A tryptophan side chain, flanked by glycine and isoleucine on one helix, was the landmark of this site on 2'-deoxynucleoside 5'-phosphate N-hydrolase 1. The binder was a three-helix minibinder of 66 residues. Every structure and binding outcome described here was computed, and none was measured.

Target sequence: MKIFVTHAKSFDFENELYAPLRNSQLAKEHQLIFPEEGERKRTKDSIQECGVVLAEVSYPSTGSGIEIGWANALDKPIIAIYKSGSKISSSLEYVTQAVISYKNIHELPELIAQELKKVGHIKHSE

Starting binder: SRLRRAFEGTFELAREADEEDGLFSPEARAAFDDFMENVLGNPDITDDQMEEAAAEVLDLAEEELQ

Here is the predicted structure of the unmutated complex.
């Protein structure tokens, strides 16, 4: 499954988000699309190609808000992740029910995999 | 509807982020505000019409950030 990874640019996302995810079992079983890498595409087209959006929401980001908006407009499921203790928007509960806090990023691959099984189950059931 | 609430939440997230980083143009901000007032505020709008209106706002905002 292709997973679009949206996030703020205001933190060290290459080392704190991309590298740990890239080196995880999640990246062996799925294709992670890191929008700050590779060929520039329209956000709409990139998200349309994906089965799910993974949103790191610890930091405010106008660009990530647009990408989440495209996920909703294109009816893509969203998994939100945030650093434990971060102040996240109360509006997030209307956007997705799949919200995961983490203290250590290495916790996330298993937790994300569990949420992805729910997405795959819904597709098979319908 | 779920889609109506989802767009409300999403556009609020984008506007909250804009309050911190100031990246939206006045035109994009007005487009978000118009969507909230006149699309989400109109109970007669279908889900398809809502998605199309949202896409127009998202295209405008993204083009101005790109």
């Amino acid at each position: 499954m292709k997973i679009f990874v949206t996030h703020a640019k205001s933190f060290d996302f290459e080392n704190e988000l991309y590298a740990p995810l890239r080196n995880s079992q999640l990246a062996k079983e799925h294709q992670l699309i890191f929008p700050e890498e590779g060929e520039r595409k329209r956000t709409k087209d990139s998200i349309q190609e994906c089965g799910v959006v993974l949103a790191e929401v610890s930091y405010p980001s106008t660009g990530s808000g647009i990408e989440i908006g495209w996920a909703n407009a294109l009816d893509k499921p969203i998994i939100a992740i945030y650093k434990s203790g971060s102040k996240i928007s109360s509006s997030l509960e209307y956007v997705t029910q799949a919200v995961i806090s983490y203290k250590n990023i290495h916790e996330l691959p298993e937790l994300i995999a569990q949420e992805l099984k729910k997405v795959g189950h819904i597709k098979h059931s319908e | 509807s779920r889609l109506r609430r989802a767009f409300e939440g999403t556009f609020e997230l984008a506007r909250e982020a804009d309050e911190e980083d100031g990246l939206f143009s006045p035109e994009a901000r007005a487009a978000f505000d118009d969507f909230m007032e006149n699309v989400l505020g109109n109970p007669d709008i279908t889900d398809d019409q809502m998605e199309e209106a949202a896409a127009e706002v998202l295209d405008l905002a993204e083009e101005e950030l790109q």

In the starting model, binder helix 1 ran across the target from D75 and Y94, past N72 and G65, to the P60–T62 stretch. Helix 3 lay against the target's I66, G69 and W70. Each candidate was made from the best design so far, called the reference, and compared with it.

## Candidate 1: A14→T and L58→R

The predicted grip of the A14→T, L58→R variant loosened drastically. Binder A14 had rested against the target's G65, and binder L58 against its I66, G69 and W70. The variant could not be placed reliably, so its contacts were unknown. A charged arginine plausibly suited that nonpolar patch poorly, though the two mutations could not be judged separately. Neither was kept.

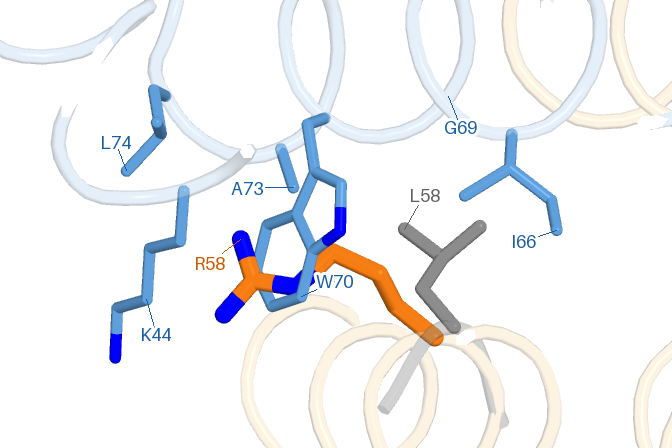
L58→R near target I66, G69 and W70, with the variant overlaid on the earlier pose, the old side chain gray, the new one orange and target residues blue. Each close-up shows one of several predicted models, with close polar atoms joined by dashes; some don't hold up in repeat predictions, and the text doesn't count them.

## Candidate 2: A17→G

By the model's reckoning, A17→G made a stronger binder. The alanine had leaned on the target's P60, S61 and T62, whereas glycine made a backbone hydrogen bond to T62. Binder L13 also shifted from target S89 to I68. Removing the methyl group may have let helix 1 settle closer. This became the reference.

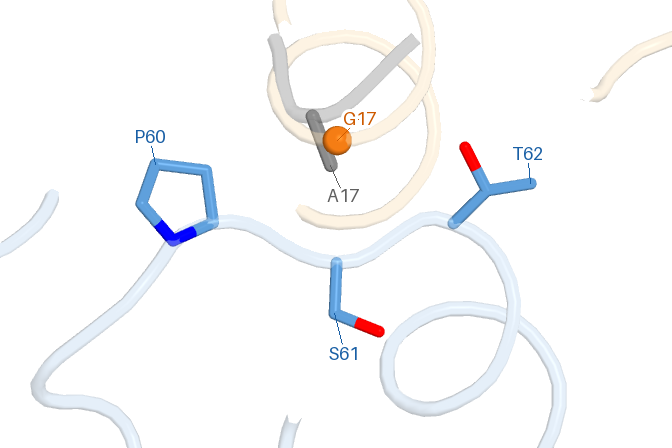
A17→G beside target P60, S61 and T62.

## Candidate 3: G9→S

G9→S was predicted to be unfavorable. The glycine had only grazed the target's S91, Y94 and V95. Serine pressed against S91, while binder E12 lost its contact with that residue, suggesting that even a small side chain got in the way here. G9 stayed.

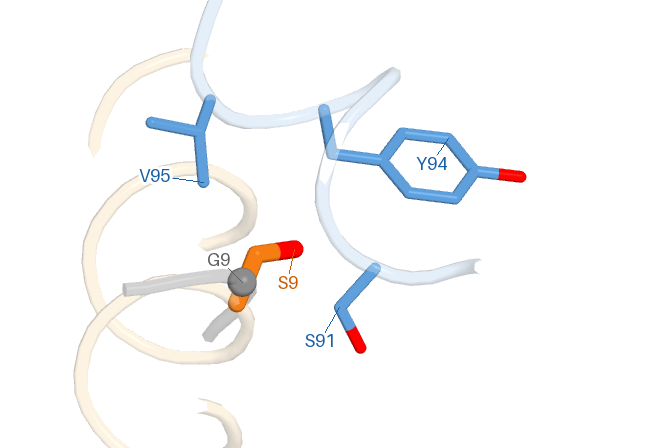
G9→S near target S91, Y94 and V95.

## Candidate 4: E16→N and E51→L

With E16→N and E51→L, the binder's modelled grip became much looser. Binder E16 had hydrogen-bonded to target S89, but the shorter asparagine only brushed S89 and P60. Leucine sat against target A73, which E51 had scarcely reached. Binder T10 gained contact with target G69, and binder E12 a hydrogen bond to target S91. The lost S89 bond may have mattered, but neither mutation was tested alone. Both were dropped.

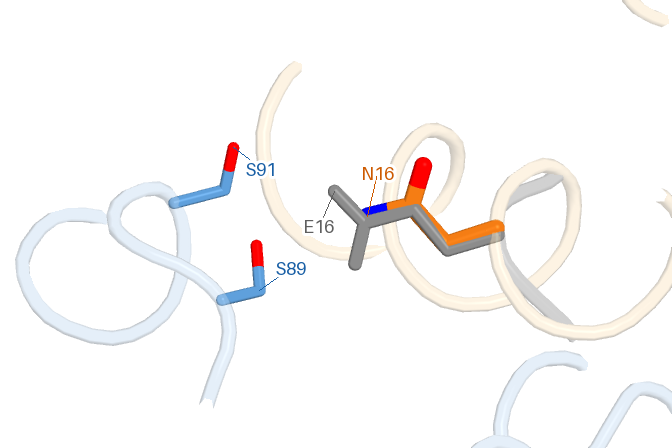
E16→N near target S89 and S91.

## Candidate 5: A55→D

The A55→D variant's predicted hold on the target slackened. Like the alanine, aspartate lay against target W70, and it added a salt bridge to target K44. Binder T10 also reached target G69. The cost of shielding a carboxylate from water beside the indole ring may have outweighed these gains. A55 was retained.

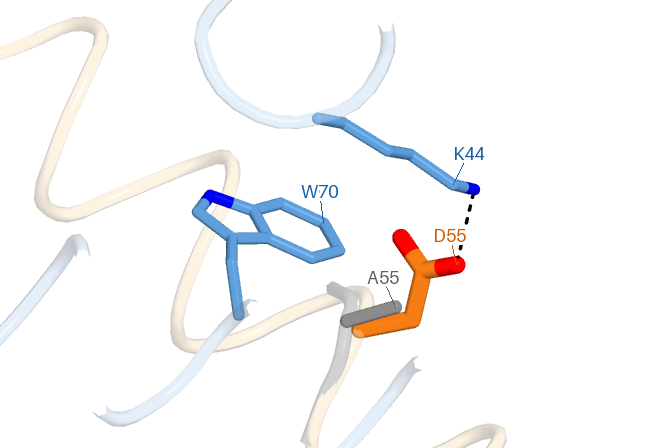
A55→D beside target K44 and W70.

## Candidate 6: F24→L and E51→R

The model rated the F24→L, E51→R variant a stronger binder than the reference. Leucine kept the phenylalanine's contact with target T62 but lost I66. Where E51 had skimmed target A73, arginine lay along A73 and D75, formed a salt bridge with D75 and hydrogen-bonded to the N72 backbone. Binder G17 lost its bond to target T62, and binder E20 its contact with target P60. A positive charge near D75 was a plausible benefit, although the credit could not be divided. Both mutations were carried forward.

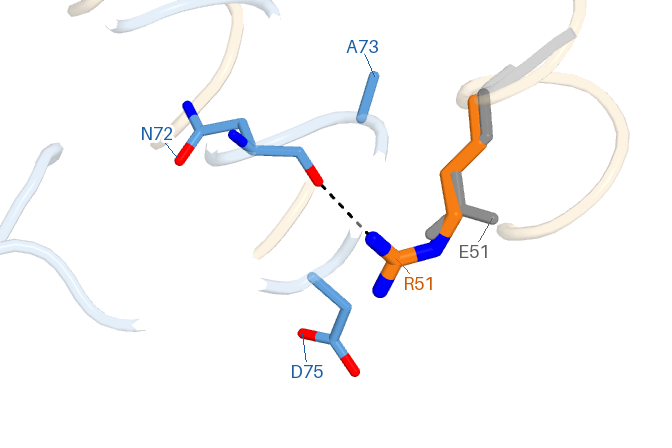
E51→R near target N72, A73 and D75.

## Candidate 7: T10→S

T10→S came out favorable in the prediction. Serine preserved the threonine's hydrogen bond to target N72 and its contact with I68, but no longer reached V95. Binder E20 regained target P60, while binder R51 lost its salt bridge and contact with target D75. The contacts did not clearly explain the gain; perhaps the hydroxyl fitted more easily without a neighboring methyl. S10 joined the reference.

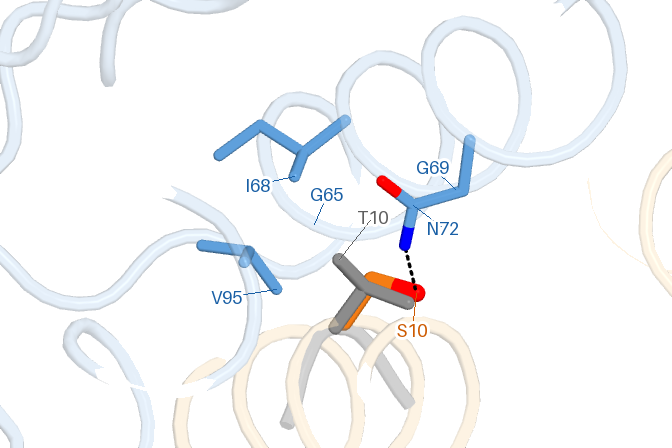
T10→S among target G65, I68, G69, N72 and V95.

## Candidate 8: L23→H

L23→H left the computed grip about as it was. Histidine rested on target T62 just as leucine had, suggesting that this binder loop position could accept a more polar side chain. The reference kept L23.

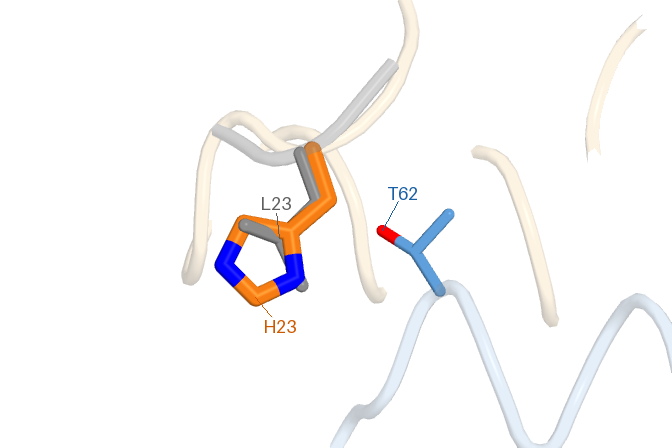
L23→H beside target T62.

## Candidate 9: D18→I and F32→H

The predicted grip of the D18→I, F32→H variant neither tightened nor loosened appreciably. Isoleucine kept the backbone hydrogen bond from binder position 18 to target T62 and also nestled against that residue. Binder F32 had grazed target I66, whereas histidine found no lasting partner. Binder G17 recovered its bond to target T62, and binder E62 gained contact with target T43. Neither mutation was adopted.

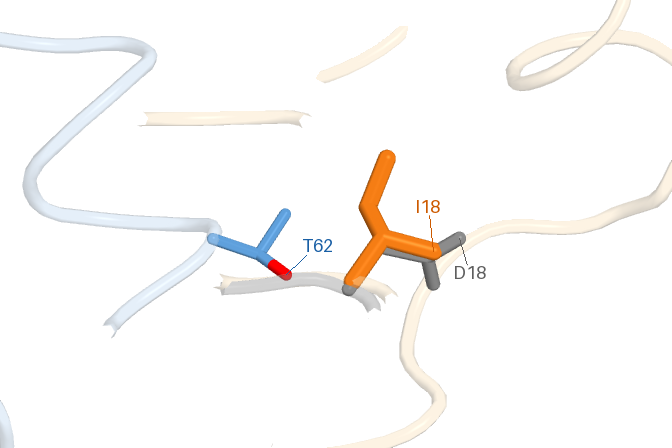
D18→I beside target T62.

## Candidate 10: F7→W

According to the model, F7→W gave a weaker binder. Tryptophan covered target N72 and A73 as phenylalanine had, but binder A6 and S10 both lost their hydrogen bonds to N72. The larger ring probably disturbed its neighbors, and a regained bond from binder G17 to target T62 did not compensate. F7 remained.

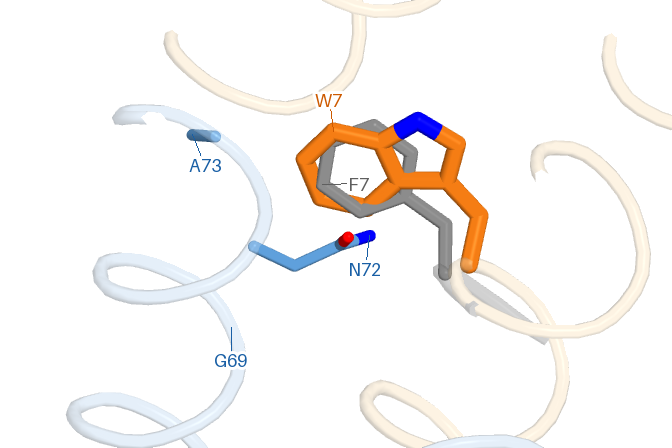
F7→W near target G69, N72 and A73.

## Candidate 11: D18→G

D18→G had essentially no predicted effect. The backbone hydrogen bond to target T62 survived, and binder L65 gained contact with T62. A bond made through the main chain apparently needed no particular side chain at position 18. The reference was unchanged.

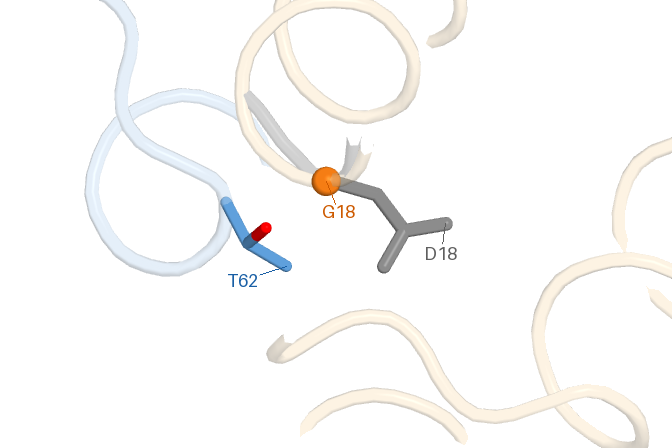
D18→G beside target T62.

## Candidate 12: F7→Y and R51→E

The binder was altered by F7→Y and R51→E, and its modelled grip loosened. Tyrosine kept the ring's contacts with target N72 and A73. Binder R51 had been hydrogen-bonded to the target's A73 backbone, but glutamate made no stable contact. Glutamate could not donate that bond and may have been repelled by target D75, though the tyrosine hydroxyl could also have contributed. Both were discarded.

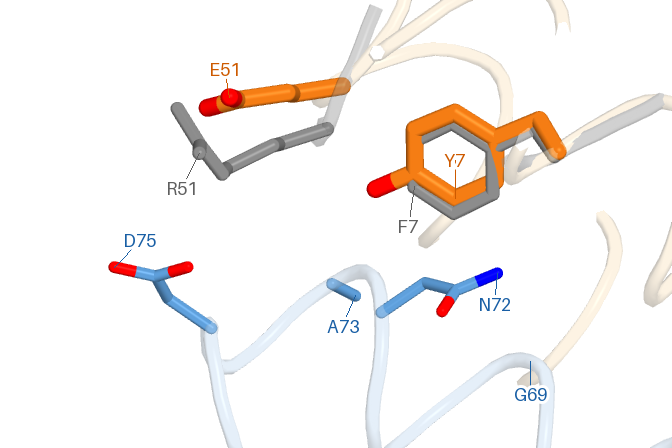
F7→Y and R51→E near target G69, N72, A73 and D75.

## Candidate 13: R5→T and A6→D

The R5→T, A6→D variant was predicted to grip more tightly. Threonine lay against target Y94, as arginine had. Aspartate rested on target N72, replacing the alanine's backbone hydrogen bond. Binder R2 gained a hydrogen bond to the Y94 backbone, and binder E8 settled against Y94. The start of helix 1 thus seemed better seated around the tyrosine, though which mutation was responsible was unresolved. This became the reference.

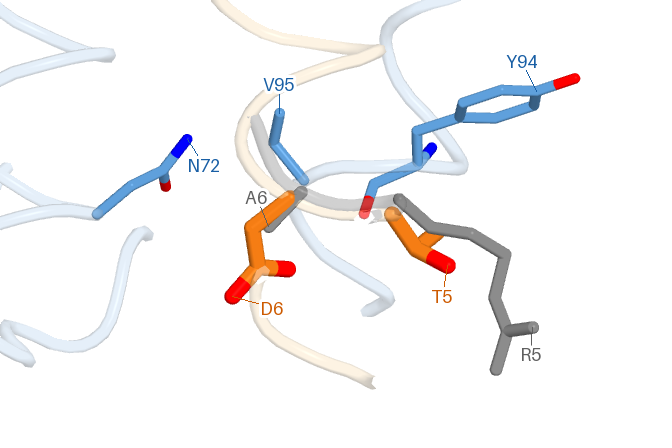
R5→T and A6→D near target N72, Y94 and V95.

## Candidate 14: L58→M

By the model's estimate, L58→M bound about as well as the reference. Methionine covered the same target residues, I66, G69 and W70, consistent with a patch that accepted either nonpolar chain. Binder F32 gained contact with target I66 while binder A61 lost it, and the bond from binder R2 to target Y94 disappeared. L58 was kept.

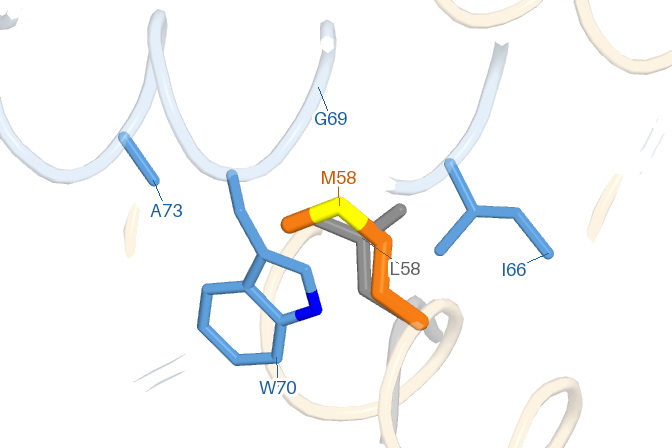
L58→M near target I66, G69, W70 and A73.

## Candidate 15: G17→Q

G17→Q was computed to be strongly unfavorable. Glycine had only lightly touched target P60, S61 and T62. Glutamine pressed on P60 and S61 and hydrogen-bonded to the S61 backbone. Binder E16 and R51 gained bonds to target S91 and N72, respectively, but binder R2, T5 and E8 all lost target Y94. Bulk here may have levered the far end of helix 1 away, in keeping with glycine's earlier advantage over alanine. G17 stayed.

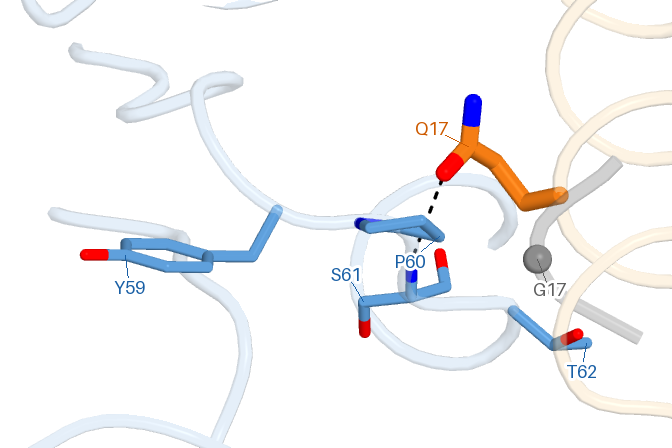
G17→Q near target Y59, P60, S61 and T62.

## Candidate 16: F7→G

F7→G sharply weakened the binder's predicted hold. The phenylalanine had covered target N72 and A73, and without it the model found no dependable binding arrangement. Glycine removed that nonpolar surface and may also have destabilized helix 1. Since tryptophan had also fared worse, the position seemed to need a closely fitting side chain. The mutation was dropped.

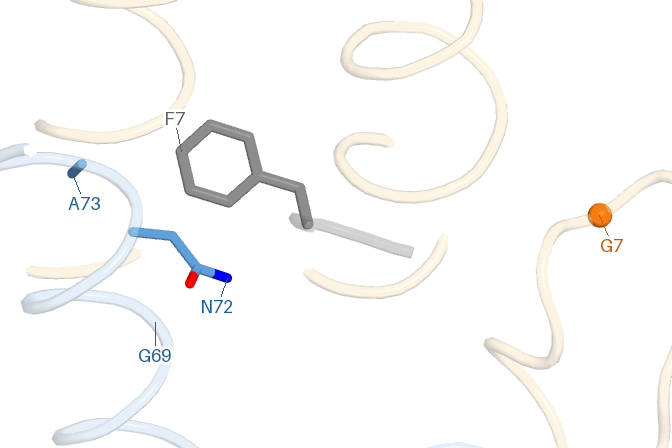
F7→G near target G69, N72 and A73, with the variant overlaid on the earlier pose.

## Candidate 17: L65→I

The L65→I variant's computed grip was effectively unchanged. Both side chains, near the binder's C terminus, made only glancing contact with target T62 and I66, so the difference in branching probably mattered little. L65 was retained.

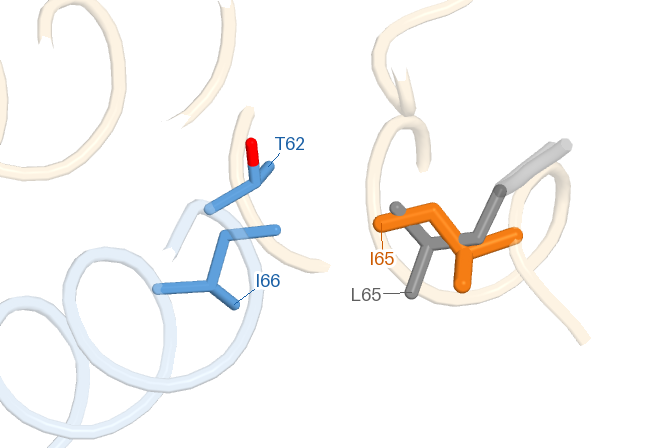
L65→I near target T62 and I66.

## Candidate 18: A14→L

The model judged A14→L about as good a binder as the reference. Leucine kept the alanine's contact with target G65 and extended to I66. Binder G17 and Q66 gained hydrogen bonds to target T62 and R40, respectively. However, binder R2 and E8 lost target Y94, and binder L13 lost target S91. Gains and losses appeared to cancel, and A14 stayed.

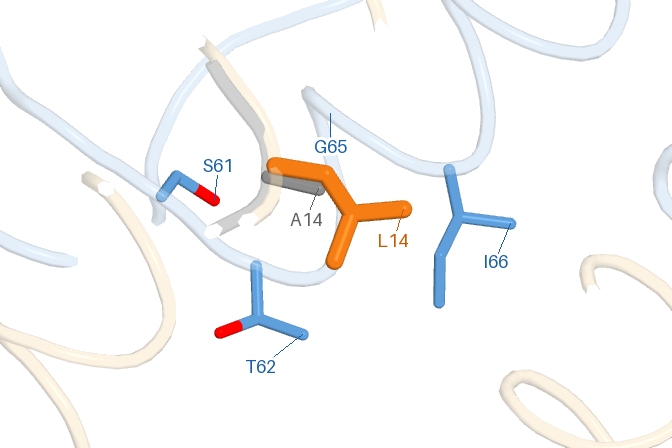
A14→L near target S61, T62, G65 and I66.

## Candidate 19: A14→Y and A55→G

Together, A14→Y and A55→G were predicted to be highly unfavorable. Tyrosine reached target T62 as well as G65, while glycine gave up most of the alanine's contact with target W70. Binder L13 gained target V95 and binder G17 bonded to T62, but binder R2 and E8 lost target Y94. Those same Y94 contacts had been lost with A14→L at no net cost, so they were an incomplete explanation. The bulky ring, the uncovered W70 or both may have been responsible. Neither mutation was kept.

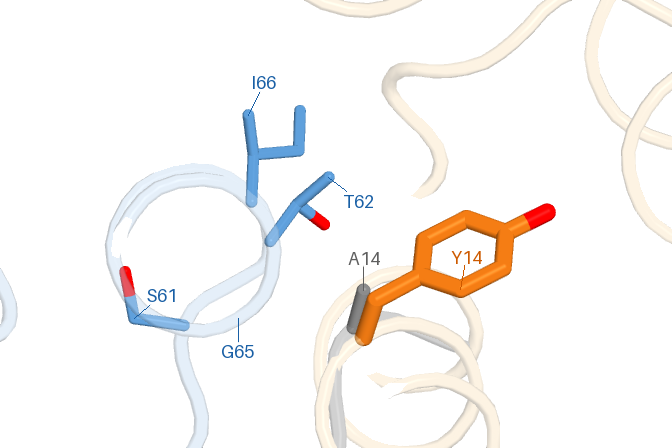
A14→Y near target S61, T62, G65 and I66.

## The resulting design

Candidate 13 was the best overall, carrying R5→T, A6→D, T10→S, A17→G, F24→L and E51→R. It was predicted to bind far better than the starting design, with a confidently modelled interface.

Final binder: SRLRTDFEGSFELAREGDEEDGLLSPEARAAFDDFMENVLGNPDITDDQMREAAAEVLDLAEEELQ

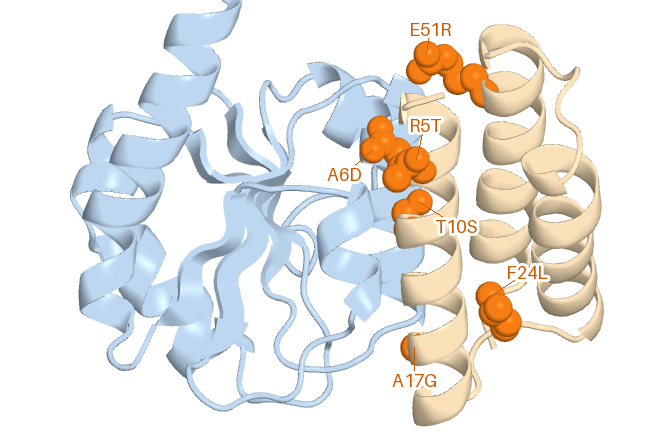
The whole final complex, with the target pale blue, the binder pale orange and side chains that differ from the start as orange spheres.

## What the predictions favored

Along binder helix 1, the predictions favored a close fit with little spare bulk: glycine at 9 and 17, serine at 10 bonding to target N72, and phenylalanine at 7 covering N72 and A73. Binder R2, T5 and E8 gathered around target Y94, and binder L13 lay against target I68 and S91. Binder E16 and D21 hydrogen-bonded to target S89 and T62, respectively, although neither was changed on its own.

On helix 3, they favored nonpolar cover for the target's I66, G69 and W70, with alanine at binder position 55 and leucine or methionine at 58. Binder D59 also lay against W70, and binder E62 hydrogen-bonded to target T43 and W70. Arginine at 51 supplied a backbone bond to target A73 and, in the final model, a salt bridge to D75, though its benefit was never isolated. Binder positions 18, 23 and 65 tolerated the substitutions tried, and 14 accepted leucine.

The predictions argued against adding side chains at binder positions 9 and 17, glycine or tryptophan at 7, aspartate at 55 and, less certainly, arginine at 58. A new hydrogen bond or salt bridge did not ensure stronger predicted binding when the side chain making it appeared to fit its surroundings poorly.